# Nanobody edits against ribosomal protein uL30

The target was the large ribosomal subunit protein uL30-like ferredoxin-like fold domain-containing protein.

Target sequence: MVQIAAIRLRGKWNIKTNLEDTLTLLGIRRKNNMVVLEDTKDNMGMLVKAKDYITYGEINKDVLEKLTSKKEPKKKTDKKLIFSLPNPVKGFKSIKLGFNQGGDLGYRGDKINDLLERIIKNIE

Starting nanobody, numbered sequentially along the chain: QLQLVESGGGLVQAGGSMRLSCAASGSISGYQMGWHRQAPGKQRELVAAIDQGETNYDDSVKGRFTISRDNTKNTVYLQMNSLKVEDTAVYYCARDFGPDDDEPYWGQGTQVTVSS

In silico complex, binder last:
Amino acid sequence: MVQIAAIRLRGKWNIKTNLEDTLTLLGIRRKNNMVVLEDTKDNMGMLVKAKDYITYGEINKDVLEKLTSKKEPKKKTDKKLIFSLPNPVKGFKSIKLGFNQGGDLGYRGDKINDLLERIIKNIE
Amino acid sequence: QLQLVESGGGLVQAGGSMRLSCAASGSISGYQMGWHRQAPGKQRELVAAIDQGETNYDDSVKGRFTISRDNTKNTVYLQMNSLKVEDTAVYYCARDFGPDDDEPYWGQGTQVTVSS
Repeated sequence: MVQIAAIRLRGKWNIKTNLEDTLTLLGIRRKNNMVVLEDTKDNMGMLVKAKDYITYGEINKDVLEKLTSKKEPKKKTDKKLIFSLPNPVKGFKSIKLGFNQGGDLGYRGDKINDLLERIIKNIE
Repeated sequence: QLQLVESGGGLVQAGGSMRLSCAASGSISGYQMGWHRQAPGKQRELVAAIDQGETNYDDSVKGRFTISRDNTKNTVYLQMNSLKVEDTAVYYCARDFGPDDDEPYWGQGTQVTVSS
């Protein structure tokens, strides 16, 4: 079972209406909300549709355990965990460019865990 | 809890310029900030937004208005040039939802009146 973490990086006032509906279905209605969900076909389809507004990748079990030890999920279902997160230490590089272009948007694979470690450092 | 206080509004002649300021009582670093306006009898509409150096403008103000921010002063600005009578409205500063917020934070607004 592969778990995907997806973090919303862009606020409400830059998003087209149909993409906001997709982000709502994913459960990430606010900038810096994160969802942890399974890599089902439907979930991956929604993540790809929203790729210009999120960053996502495969979260390690140890990183998820570390996060949950420091912060209670905002919402928990049998299929999803929703977190409200601070910004990472040193911030994001760019919410305009994709990860492979030197920014933060879209799929970043296991590098999501490096980002999460920087976020966890800012959890009070 | 966060309070936003707009200032700098008033009466200005068409073609003139005006700078609005929005002072926040807490940190705005890392948040999308915006200016909205509401003309009489109309719905509030987005004028400009700024998020981590990325700006977005309504087409009706593009090239005339500039949003900026100073995170060390927790202040957002709207520089308005080449003002038109159609820009007459109450201008609201807003901070978009934080990760735990149920609603955006709104200021009480400042009146901008553009006379011909």

None of these binders was made or tested; all structures and binding effects were predicted.

## E to S at position 54, A to Y at position 94

In simulations of the complex, this candidate bound less favorably than the starting design, which remained the current lead. Binder E54 in CDR2 had formed a salt bridge with target R10 and rested against K96, while binder A94 lay against target W13. The candidate had no reliable pose, so a lost charge pair and crowding by tyrosine were only possible explanations.

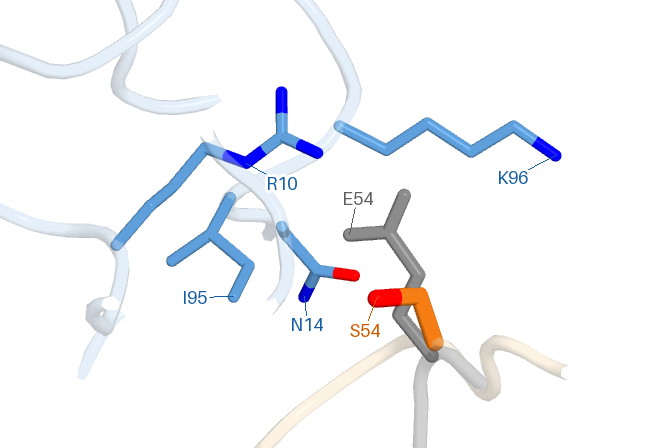
E to S at position 54, overlaid on the earlier pose near target R10, I95 and K96, with the old side chain gray, the new one orange and target residues blue. Only one of the repeated predictions is pictured each time, with dashes for its possible hydrogen bonds; the description keeps to bonds found in a majority of the models.

## G to E at position 98, D to A at position 101

My guess from the predictions was that these CDR3 edits weakened binding. Binder G98 had only grazed target R30 and K31, and binder D101 had hydrogen-bonded to target R30 through its backbone. Losing glycine may have restricted the loop's shape, but no dependable structure emerged to show this. Neither edit was kept.

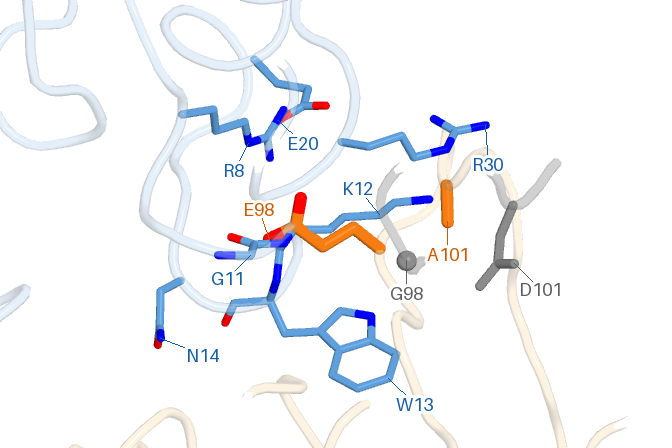
G to E at position 98 and D to A at position 101, overlaid on the earlier pose near target K12, W13 and R30.

## Q to F at position 32, N to S at position 56

The F32/S56 candidate was one to drop, predicted to bind worse. Binder Q32 in CDR1 had packed against target G11 and W13 and hydrogen-bonded to the backbone of K12 and W13. Binder N56 had bonded to target N14 and the W13 backbone. The new pose was uncertain, but phenylalanine's side chain cannot make such bonds, and serine may have been too short.

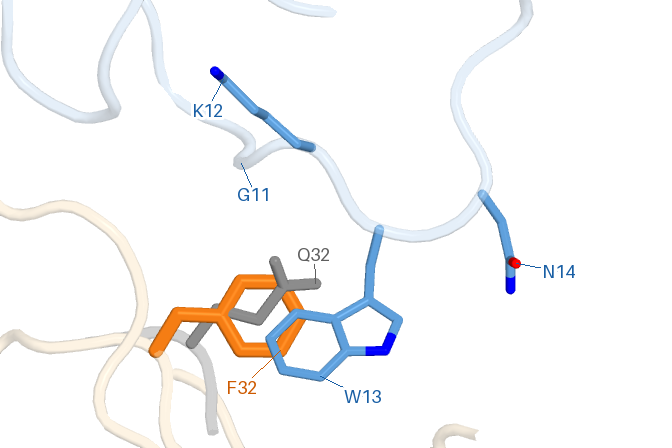
Q to F at position 32, beside target G11, K12, W13 and N14.

## E to V at position 54, F to P at position 97

With V54 and P97, the binder was predicted to hold the target far more avidly, and this candidate became the current lead. Position 54 gave up its salt bridge to target R10 and now packed against I95 as well as K96. Binder F97 had touched target K12 and R30, whereas proline kept only R30.

Valine plausibly suited the greasy surface formed by an isoleucine and the stem of a lysine, and proline may have stiffened CDR3. Either edit could have driven the gain.

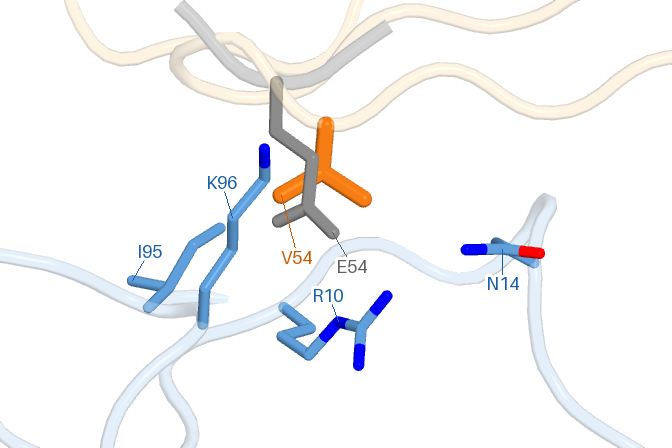
E to V at position 54, beside target R10, I95 and K96.

## Q to E at position 32, G to D at position 53

In the modelled complex, the E32/D53 candidate bound far more favorably than the current lead, and both edits were carried forward. Binder E32 kept glutamine's contacts and added hydrogen bonds to target N14 and its backbone. Binder G53 had made no lasting contact, but aspartate lay against target S94 and hydrogen-bonded to it and to the I95 backbone. A carboxylate is a natural acceptor for hydroxyl and backbone NH groups, which may explain the fit.

Elsewhere, binder Q52 gained a bond to the backbone of target K93. Binder D51 and D96 lost their bonds to the target backbone at G11 and K12, and binder N56 stopped packing against target N14.

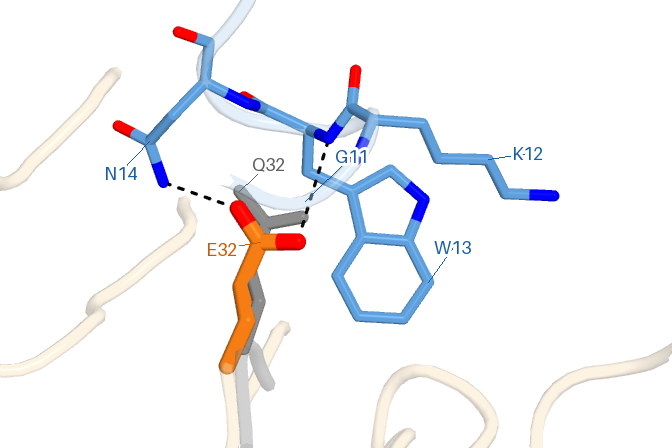
Q to E at position 32, beside target G11, K12, W13 and N14.

## D to S at position 51, R to S at position 95

My reading of the predictions was that these serines greatly weakened binding, and both were discarded. Binder D51 had formed a salt bridge with target K31 and packed against I95; serine merely brushed them and N14. Binder position 95 only grazed target W13 before and after. Binder E32 gained a bond to the target G11 backbone, while binder P99 lost its packing against target N32. The missing charge pair seemed the likeliest cause, though it was not isolated.

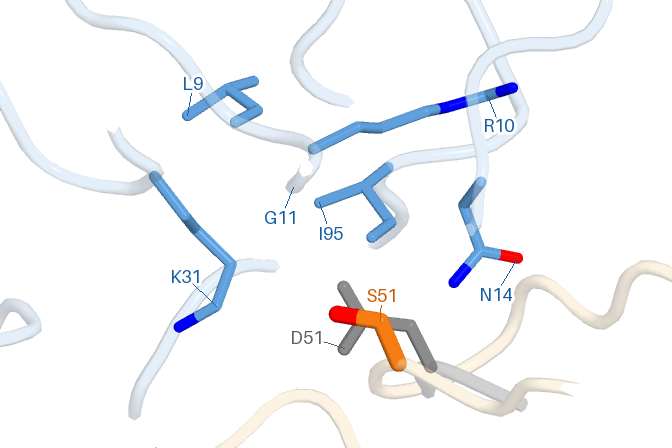
D to S at position 51, near target N14, K31 and I95.

## E to I at position 32, D to R at position 96

The I32/R96 candidate was a drop, with far worse computed binding and no trustworthy pose. Isoleucine could not replace the hydrogen bonds from binder E32 to the target's K12–N14 loop. Binder D96 had rested against target W13, and a long, positive arginine there may have been unwelcome near target K12 and K31.

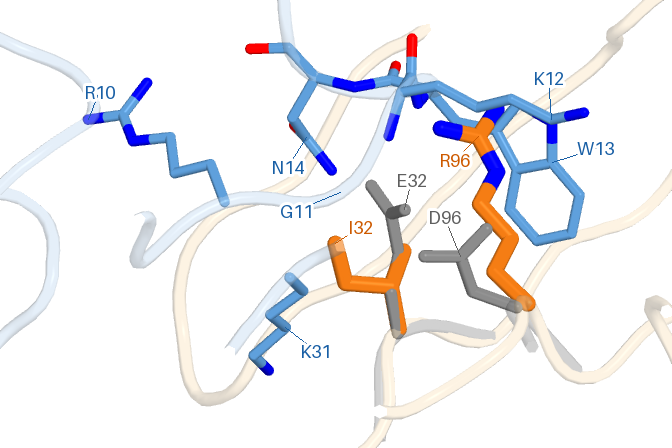
E to I at position 32 and D to R at position 96, overlaid on the earlier pose near target K12, W13, N14 and K31.

## E to Q at position 32, D to E at position 101

With Q32 and E101, the binder was expected to bind more avidly, and this candidate became the current lead, retaining D53, V54 and P97. Binder Q32 gave up glutamate's bonds to target N14 but kept the contacts with G11, K12 and W13. Binder E101 made the same backbone bond to target R30 as aspartate had.

Binder D51 regained its bond to the target G11 backbone, and binder P97 now packed against target K12. Binder N56 traded its bond to the target W13 backbone for packing against N14. These shifts may have outweighed the lost bonds, but neither edit could be credited alone.

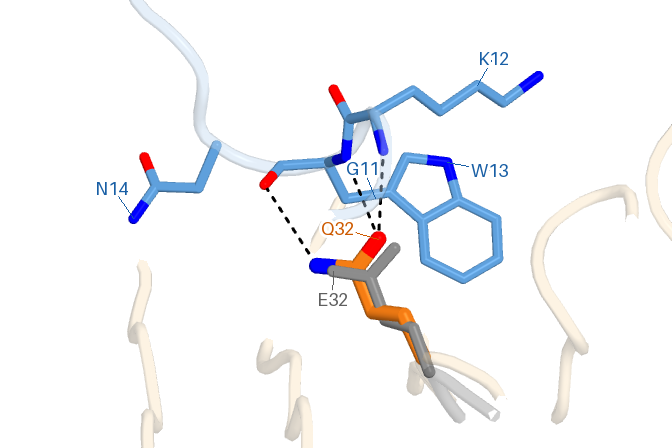
E to Q at position 32, beside target G11, K12, W13 and N14.

## G to R at position 34, N to G at position 56

In simulations, the R34/G56 candidate bound far less favorably than the current lead and was set aside. Binder G34 had lightly touched target W13, and binder N56 had packed against target N14; neither replacement held a stable contact. Binder Q32 also lost its packing and its bond to the target W13 backbone, suggesting a disturbed fit around the tryptophan. New packing of binder D51 against target K31 and a salt bridge from binder D100 to target K71 did not compensate.

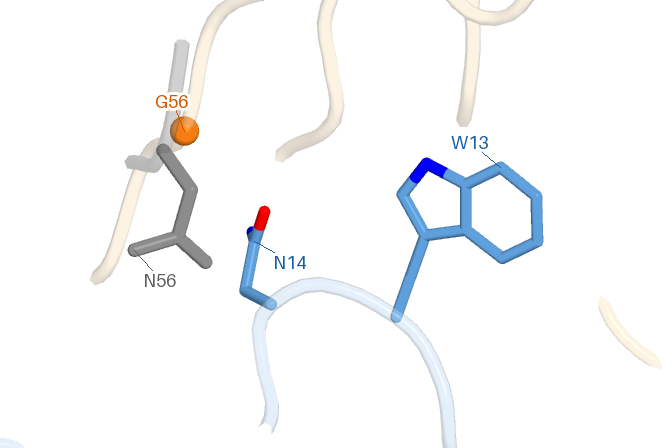
N to G at position 56, near target W13 and N14.

## G to Y at position 30, Q to W at position 32

My guess from the modelling was that these aromatic residues weakened binding sharply, and neither was kept. Binder Y30 retained glycine's backbone bond to target K31 and added packing against N87 and G91. Binder W32 lay against target R10, G11 and N14, without glutamine's hydrogen bonds or W13 contact. Binder D51 lost its bond to target G11, and binder P97 its packing against target K12. Extra bulk apparently could not replace well-placed polar contacts.

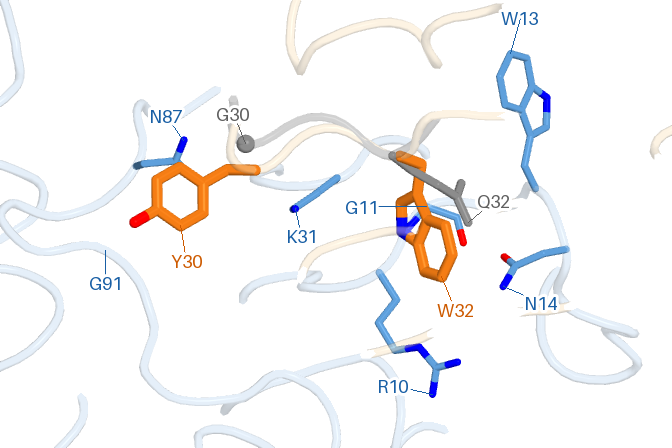
Q to W at position 32 and G to Y at position 30, near target R10, G11, N14, K31 and N87.

## Q to R at position 32, D to N at position 100

The R32/N100 candidate was not a keeper: its predicted binding was far worse. Binder Q32 had fitted against the target's G11–W13 stretch, and binder D100 had hydrogen-bonded to target S84. Asparagine could in principle keep that bond, whereas arginine brought length and positive charge near target K12. Without a reliable pose, the cause stayed open.

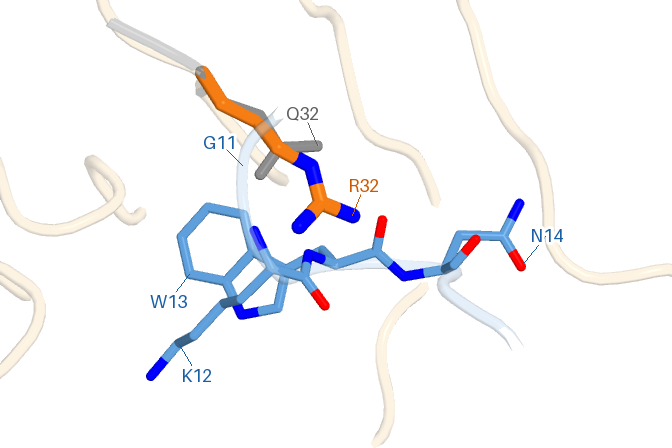
Q to R at position 32, overlaid on the earlier pose beside target G11 through N14.

## G to E at position 30, D to Q at position 53

With E30 and Q53, the binder was predicted to bind far less avidly, so the current lead stood. Binder E30 kept the backbone bond to target K31 and reached N87, but binder Q53 lost aspartate's hold on target S94 and I95. Binder Q52 lost a bond to the target F92 backbone, and binder P97 its packing against target K12, although binder D51 gained packing against target K31. The site beside target S94 may have needed the shorter, charged acceptor.

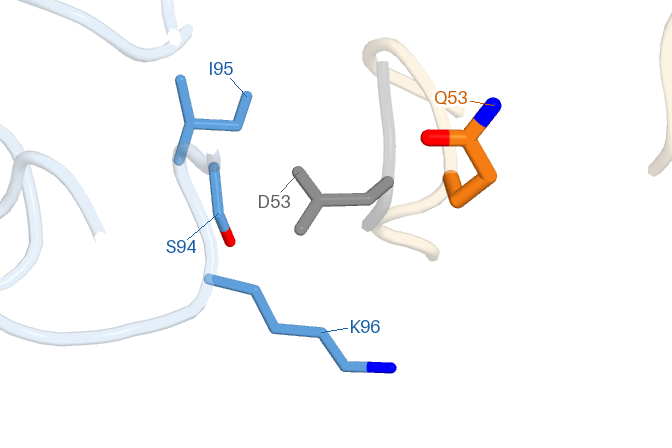
D to Q at position 53, near target S94, I95 and K96.

## D to M at position 51, P to I at position 104

In the simulated complex, the M51/I104 candidate bound far less favorably and was dropped. Binder M51 packed against target R10, K31 and I95, but lacked aspartate's salt bridge to K31 and bond to the G11 backbone. Binder I104 touched target W13 as proline had, while binder P97 slipped off target K12. As with serine at position 51, the result suggested that the charge mattered, although both candidates carried a second edit.

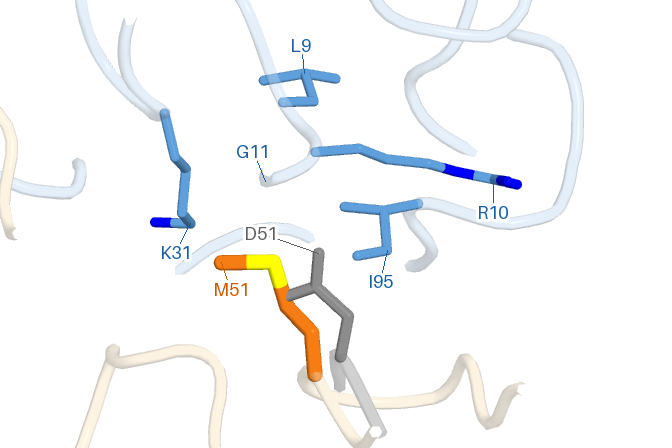
D to M at position 51, beside target R10, G11, K31 and I95.

## Q to I at position 32, D to W at position 96

My expectation from the modelling was that I32 and W96 greatly weakened binding, and neither went forward. In the current lead, binder Q32 and D96 both hydrogen-bonded to the target K12 backbone and packed against W13. Two hydrophobic replacements probably left that backbone without partners, though the candidate could not be placed with confidence.

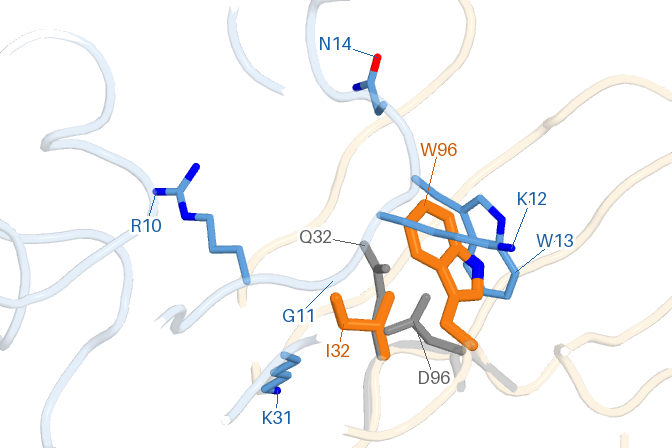
Q to I at position 32 and D to W at position 96, overlaid on the earlier pose near target G11, K12, W13 and K31.

## G to Y at position 30, D to S at position 102

The Y30/S102 candidate was one to drop, computed to bind worse. Binder Y30 leaned on target N87 but lost the backbone bond to K31, while binder S102 preserved the backbone bond to target R30. The bond from binder D51 to target G11 and the packing of binder P97 against target K12 also disappeared. Tyrosine may have shifted CDR1, or removing an acid near target R30 may have cost some attraction.

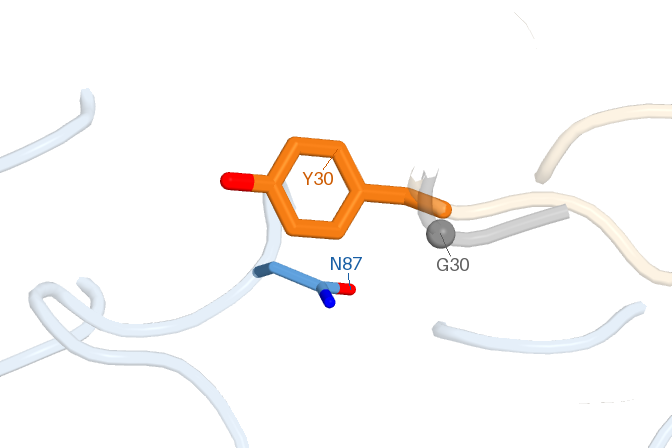
G to Y at position 30, beside target N87.

## Y to L at position 31, D to A at position 100

With L31 and A100, the binder was expected to bind far less avidly, and both edits were discarded. Binder Y31 had only skimmed target K31, though it may have supported its own loop. Alanine could not make the side-chain bond from binder D100 to target S84. No convincing pose was available to separate these possibilities.

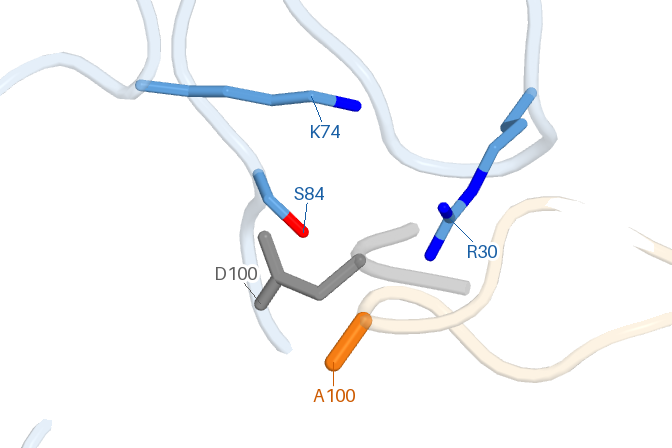
D to A at position 100, near target R30, K74 and S84.

## D to N at position 96, P to T at position 104

In simulations, the N96/T104 candidate bound far less favorably than the current lead, which stayed in place. Binder D96 and P104 had both packed against target W13, with the aspartate also bonding to the target K12 backbone. Binder N96 instead bonded to target N100 and Q101, binder T104 scarcely reached target N100, and binder P97 lost its packing against target K12. Such different partners suggested that the binder had shifted on the target.

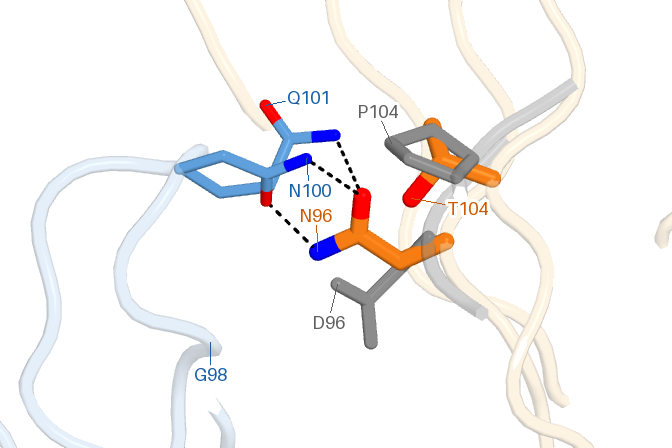
D to N at position 96 and P to T at position 104, with the old binder overlaid on the new pose near target G98, N100 and Q101.

## V to Q at position 54, D to S at position 102

My guess from the predictions was that Q54 and S102 weakened binding greatly, and neither was retained. Binder V54 had nestled against target I95 and K96, and binder D102 had made a backbone bond to target R30. Polar, flexible glutamine may have suited valine's patch poorly, but the pose was too uncertain to tell.

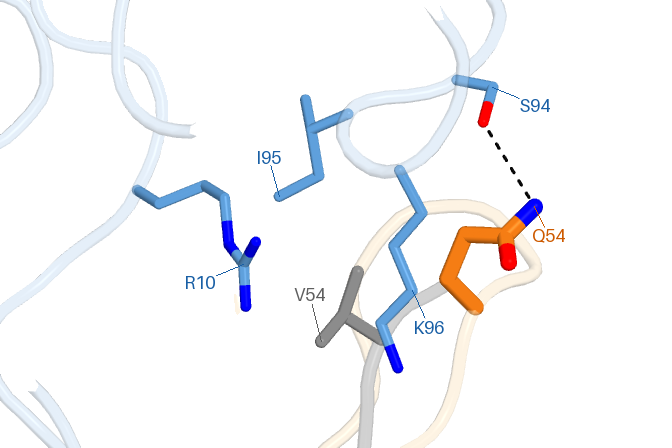
V to Q at position 54, near target R10, S94, I95 and K96.

## Q to D at position 52, D to E at position 96

The D52/E96 candidate was a drop, predicted to bind far worse. Binder Q52 had bonded to the target F92 backbone and packed against I95, while binder D96 had engaged target K12 and W13. Shortening one side chain and lengthening the other may have misaligned both hydrogen bonds, though no reliable pose confirmed it.

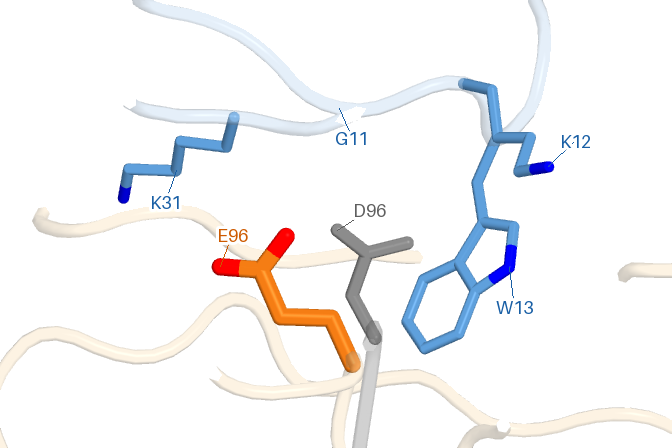
D to E at position 96, near target G11, K12, W13 and K31.

## The final design and what the target wanted

The best design overall combined G to D at position 53, E to V at position 54, F to P at position 97 and D to E at position 101. It was predicted to bind far better than the start, with a confidently modelled interface.

Final sequence: QLQLVESGGGLVQAGGSMRLSCAASGSISGYQMGWHRQAPGKQRELVAAIDQDVTNYDDSVKGRFTISRDNTKNTVYLQMNSLKVEDTAVYYCARDPGPDEDEPYWGQGTQVTVSS

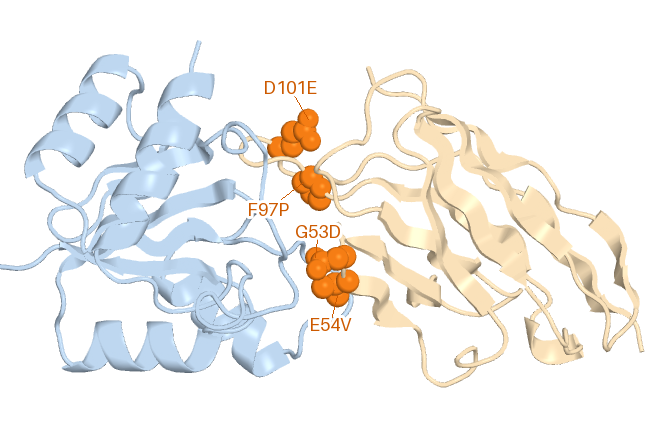
The whole final complex, with the target pale blue, the binder pale orange and side chains that differ from the start as orange spheres.

Because edits came in pairs, preferences at single positions remained inferences. The predictions favored a close fit around target W13, supplied by binder Q32, H36, L46, A49, A94, D96 and P104, with binder N56 against neighboring target N14. Glutamine or glutamate at position 32 and aspartate at 96 suited that loop's exposed backbone.

In CDR2, they favored aspartate at 51 for target K31, glutamine at 52 for the target F92 backbone, aspartate at 53 for target S94, and a small hydrophobic residue at 54 for target I95 and K96. In CDR3, shape appeared important: binder P97 and P99 supplied packing, binder D100 bonded to target S84, and positions 99, 101 and 102 bonded through their backbones.

The predictions disfavored candidates that put hydrophobic or positive residues at binder position 32, replaced the glycines at 30, 34 or 98, or gave up the aspartates at 51, 53, 96 or 100, even for close chemical relatives.